Target, a HARE-type helix-turn-helix domain-containing protein from Lentisphaerota: MKESEIRKIIFQTMETHLELQLRAIRQMIGTEELPPPVRIKRGLRKDSLVDLSVKILEDAGEPLHLNQISKTLMEKYGRVADRDSLASSLGKKAKDGELLVMKGGGVFDLKRKAVRK

Starting binder, a 124-residue nanobody: QVQLVESGGGSVQAGGSLRLSCAASGSISSFDVLAWFRQAPGKGREGVAVIYGDTATTDAVKGRFTISQDNAKNTLYLQMNSLKPEDTAMYYCAATRLRRGYPVNLWGGEADYWGQGTQVTVSS

The site centred on the target loop from Gly78 to Asp82 and the preceding helix, which carried Met74, Glu75 and Tyr77, with Leu49 nearby. The starting nanobody met it mainly through its second and third complementarity-determining regions (CDR2 and CDR3). Residues were numbered sequentially along each chain, without an antibody numbering scheme.

No experimental measurements were used; all structures and binding effects were computed. Each design added one binder mutation to the reference, the best design up to that point.

## Design 1

Threonine 55 in CDR2, which grazed target Lys71, Met74 and Glu75, was mutated to isoleucine. The change was predicted to be neutral for binding and was not kept. Ile55 found no lasting contact, and in the shifted pose binder Tyr52 lost a hydrogen bond to the backbone of target Arg83, while binder Asn105 gained one to target Arg79. These changes may have offset each other.

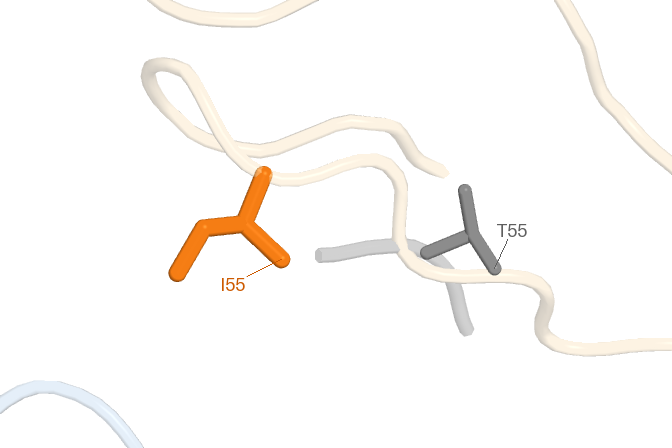
Threonine 55 to isoleucine, with the old side chain gray and the new one orange; target residues, blue in the close-ups, were too distant to draw here. Here and below, any dashes link polar atoms that lie close in one sampled model; the text follows the consensus of the predictions, so the two can differ.

## Design 2

Valine 104 in CDR3, whose backbone hydrogen-bonded to that of target Val80, was mutated to isoleucine. Computed binding held, and the reference stood. Ile104 kept the bond and added packing against Val80, but the extra methyl group apparently offered little advantage.

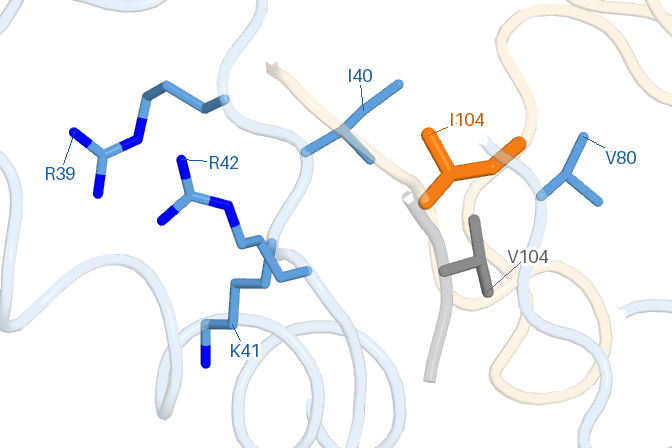
Valine 104 to isoleucine, with target Arg39, Ile40, Lys41, Arg42 and Val80.

## Design 3

Here leucine 98 to proline was examined, at a CDR3 position that lay against target Val80, Ala81 and Asp82. Predicted binding was diminished, and leucine was retained. The variant could not be placed reliably on the target, so its contacts were unknown. Proline has a shorter reach and restricts the backbone, and either property could have disrupted this part of the interface.

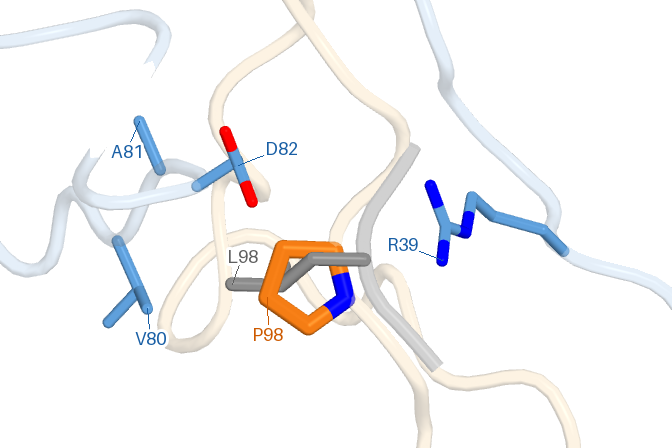
Leucine 98 to proline, overlaid on the earlier pose, with target Arg39, Val80, Ala81 and Asp82.

## Design 4

Asparagine 105 in CDR3, in slight contact with target Gly78, was mutated to aspartate. Modelled binding rose, and this design became the reference. Asp105 packed against target Arg79, and a negative charge plausibly suited that basic neighbour. The pose also moved: binder Val104 gained packing on target Val80, while binder Tyr52 lost packing on target Ala81 and its hydrogen bond to target Arg83.

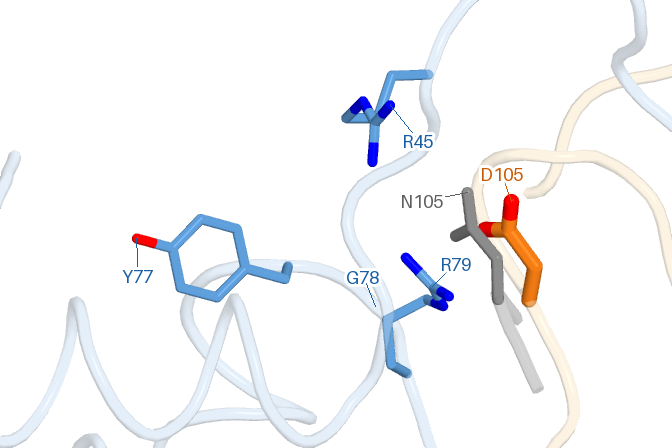
Asparagine 105 to aspartate, with target Arg45, Tyr77, Gly78 and Arg79.

## Design 5

Arginine 99 in CDR3 lightly touched target Asp82 and Ser85. Following its mutation to serine, the target was predicted to be bound worse than by the reference, so arginine stayed. The pose shifted, and Ser99 made no persistent contact. Lost attraction to Asp82 may have contributed, although the original contact was slight.

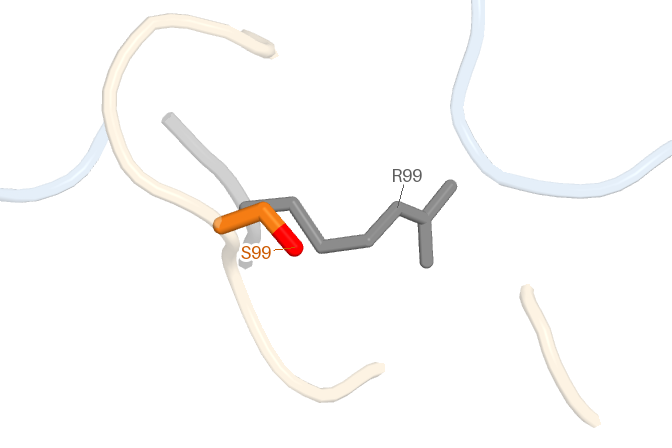
Arginine 99 to serine, with no target residue near enough to draw.

## Design 6

Leucine 106 in CDR3 was mutated to valine. The leucine had packed against target Val80 and formed a backbone hydrogen bond with target Gly78. Our model estimated that the mutation boosted binding, and it was carried forward. Val106 kept the bond but not the packing. In the adjusted pose, binder Val104 also lost its packing on Val80, and binder Arg100 lost a salt bridge to target Asp84. The contacts did not explain the gain, though a β-branched residue might have favored an extended backbone suited to pairing with the target loop.

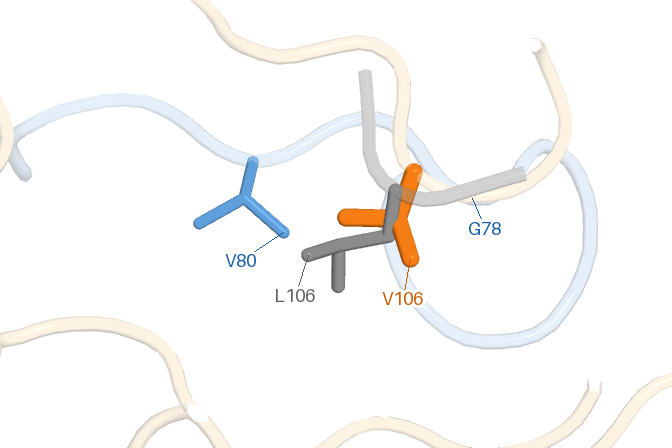
Leucine 106 to valine, with target Gly78 and Val80.

## Design 7

Tyrosine 102 in CDR3, which had no stable target contact, was mutated to phenylalanine. The change was computed to be neutral and was not adopted. Phe102 likewise stayed clear of the target, suggesting that the hydroxyl was dispensable. The salt bridge from binder Arg100 to target Asp84 returned without evident benefit.

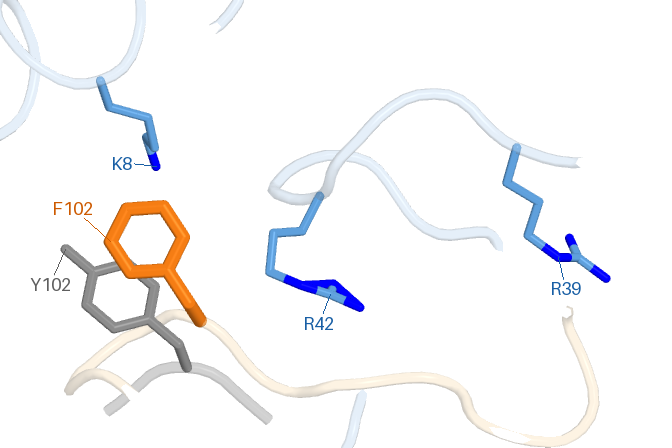
Tyrosine 102 to phenylalanine, with target Lys8, Arg39 and Arg42.

## Design 8

The next mutation was arginine 97 to asparagine, at a CDR3 position lacking any consistent target contact. Predicted binding held, leaving the reference unchanged. Asn97 gained no partner, so the charge at this position probably mattered little.

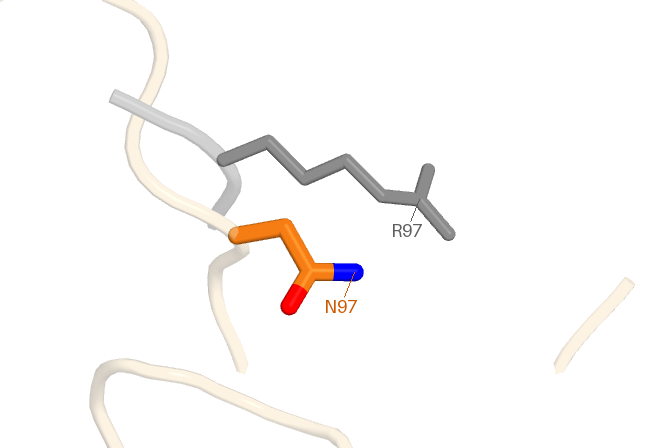
Arginine 97 to asparagine, with no target residue in drawing range.

## Design 9

Valine 104 to isoleucine was examined again, now alongside Asp105 and Val106; the valine still shared a backbone hydrogen bond with target Val80. Modelled binding was unaffected, and valine remained. The pose shifted, but Ile104 preserved the bond, this time without added packing. A main-chain interaction would be expected to tolerate so conservative a replacement.

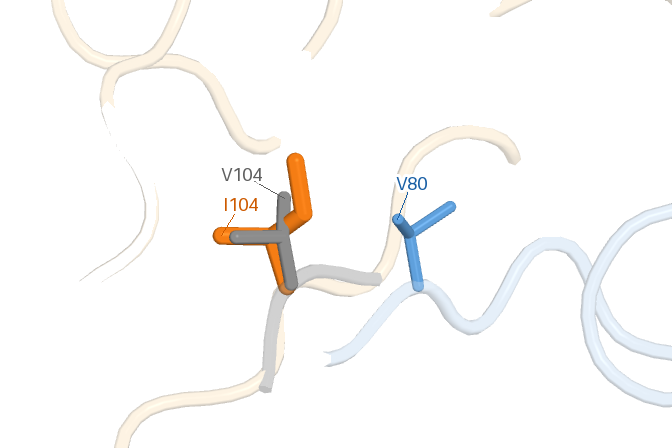
Valine 104 to isoleucine in the later reference, with target Val80.

## Design 10

Alanine 56 in CDR2, which rested on target Met74 and Glu75, was mutated to isoleucine. Predicted binding dropped, and the mutation was discarded. Ile56 touched the same residues, but the binder moved. Its Val104 and Val106 gained packing, whereas its Val33 lost target Val80 and its Trp107 lost target Tyr77. The larger side chain may have pushed the nanobody into a less favorable fit against the helix.

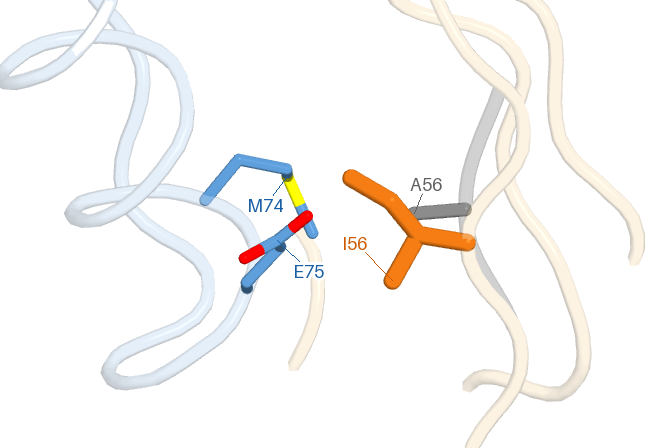
Alanine 56 to isoleucine, with target Met74 and Glu75.

## Design 11

Aspartate 54 in CDR2 brushed target Lys71 and Met74. After its mutation to serine, the target was expected to be bound better, and the design replaced the reference. In the shifted pose, Ser54 made only faint contact with those residues and target Glu75. Removing a negative charge near Glu75 may have relieved repulsion, although no firm new interaction accounted for the improvement.

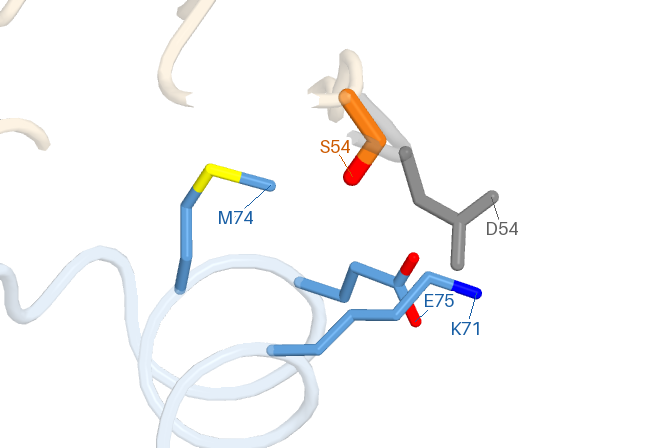
Aspartate 54 to serine, with target Lys71, Met74 and Glu75.

## Design 12

Proline 103 in CDR3, packed against target Leu49, was mutated to aspartate. Our model estimated that this did not change binding, and proline was kept. Asp103 maintained the Leu49 contact and formed salt bridges with target Arg45 and Arg79 as the pose moved. Their benefit may have been cancelled by the cost of desolvating the charge or losing proline's rigidity.

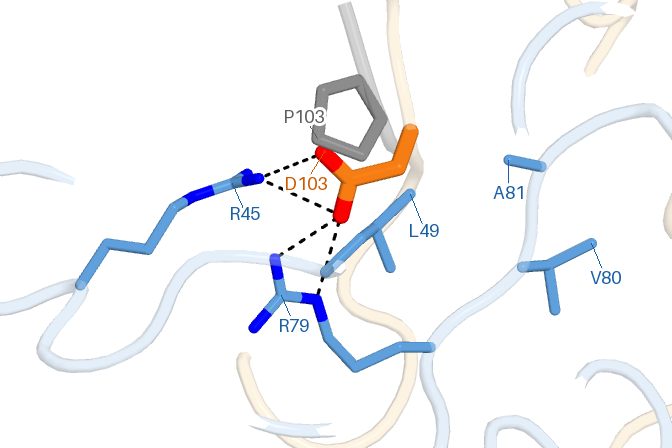
Proline 103 to aspartate, with target Arg45, Leu49, Arg79, Val80 and Ala81.

## Design 13

Valine 104, backbone-bonded to target Val80, was mutated to tyrosine. The change was predicted to hurt binding and was dropped. The bond survived a shift in pose, and both Tyr104 and binder Val106 packed on Val80, so lost contacts were not the explanation. Since isoleucine had been tolerated, the position may have preferred a compact, β-branched side chain to an aromatic ring.

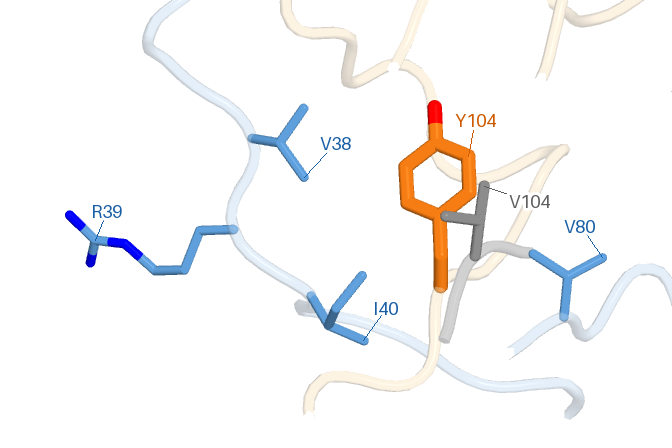
Valine 104 to tyrosine, with target Val38, Arg39, Ile40 and Val80.

## Design 14

Aspartate 112 in CDR3, salt-bridged to target Arg39, was mutated to glutamate. Computed binding held, and the reference was retained. The pose changed, and Glu112 lost the bridge, only grazing target Pro37. That ion pair therefore appeared to contribute little.

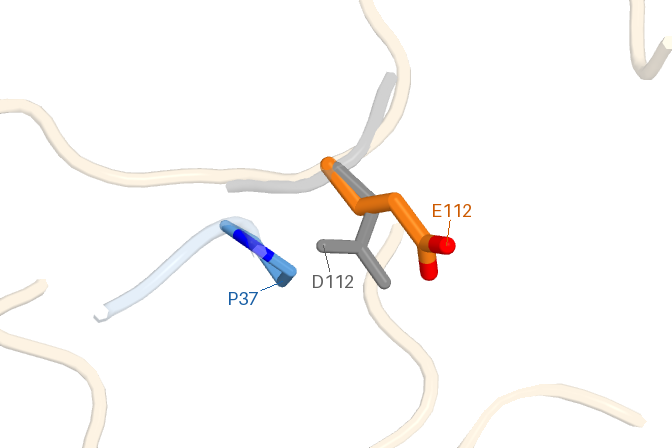
Aspartate 112 to glutamate, with target Pro37.

## Design 15

Arginine 97 to asparagine was re-examined with Ser54 present; the arginine still had no regular target partner. Predicted binding was unaffected, and the mutation was not taken up. Despite a shift in pose, Asn97 formed no lasting contact, consistent with a position outside the interface.

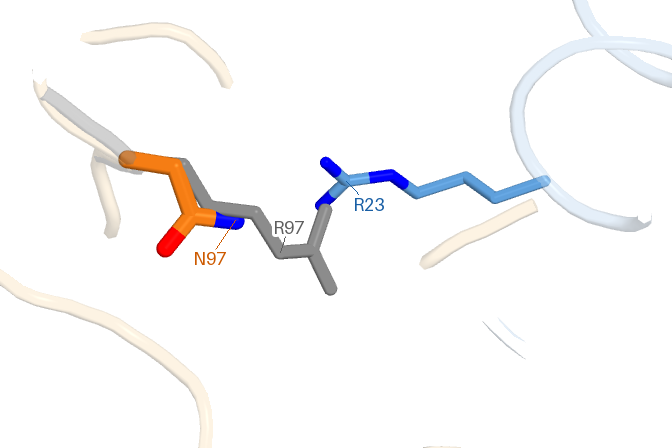
Arginine 97 to asparagine in the later reference, with target Arg23.

## Design 16

Arginine 100 in CDR3, in marginal contact with target Asp82 and Ser85, was mutated to serine. Modelled binding stayed level, so the reference stood. The pose moved, and Ser100 retained only a light touch on Ser85. Unlike its neighbour at position 99, this arginine seemed replaceable, a difference that their similar contacts did not explain.

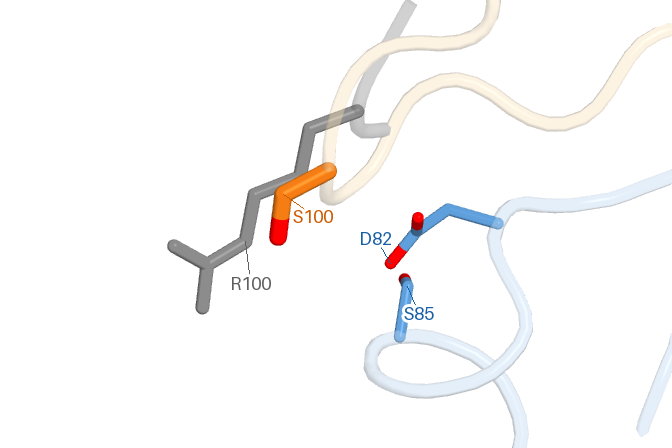
Arginine 100 to serine, with target Asp82 and Ser85.

## Design 17

Proline 103, which lay against target Leu49, was mutated to isoleucine. The target was then predicted to be bound worse than by the reference, and proline remained. Ile103 packed on Leu49 and target Arg79 in a shifted pose. Both replacements tried here removed proline's constraint on the loop, but only aspartate offered salt bridges that might have compensated.

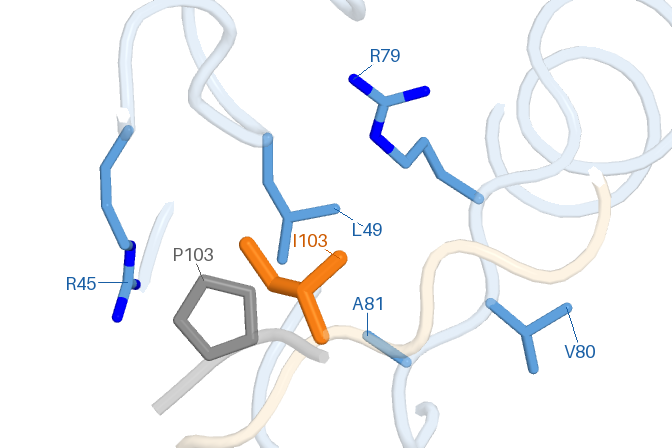
Proline 103 to isoleucine, with target Arg45, Leu49, Arg79, Val80 and Ala81.

## Final design and target preferences

Design 11 was the best overall: QVQLVESGGGSVQAGGSLRLSCAASGSISSFDVLAWFRQAPGKGREGVAVIYGSTATTDAVKGRFTISQDNAKNTLYLQMNSLKPEDTAMYYCAATRLRRGYPVDVWGGEADYWGQGTQVTVSS

It combined asparagine 105 to aspartate, leucine 106 to valine and aspartate 54 to serine. It was predicted to bind far better than the starting nanobody, although confidence in the modelled interface was moderate.

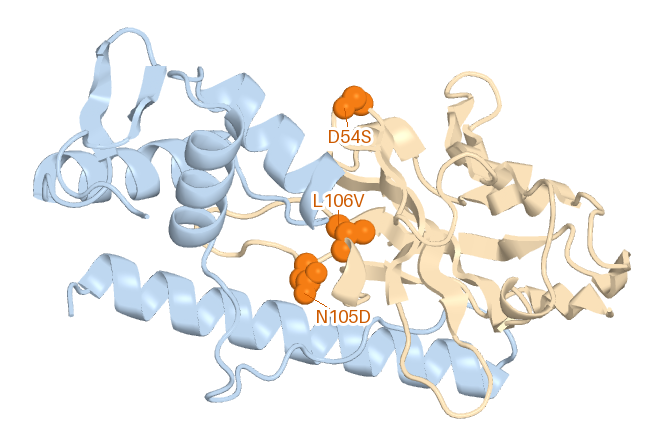
The final complex, with the target pale blue, the binder pale orange and the side chains that differ from the start as orange spheres.

The predictions favored backbone pairing of binder positions 104 and 106 with target Val80 and Gly78, with valine or isoleucine at 104 and valine over leucine at 106. Between them they favored aspartate, which in the final model packed on target Arg79 and formed a salt bridge with target Lys46. Binder Val33, Tyr52 and Leu98 surrounded target Val80, binder Val50 and Tyr52 covered target Met74, and binder Trp107 rested on target Tyr77; of these hydrophobic binder residues, only Leu98 was varied.

Beside the target helix, small neutral binder residues were preferred, namely Ser54 and Ala56. Binder Arg99 was better kept, despite lying near the like charge of target Arg39, and position 103 accepted proline or aspartate. The predictions disfavored proline at 98, serine at 99, isoleucine at 56 or 103, and tyrosine at 104. Added packing or salt bridges alone were no reliable guide to better predicted binding.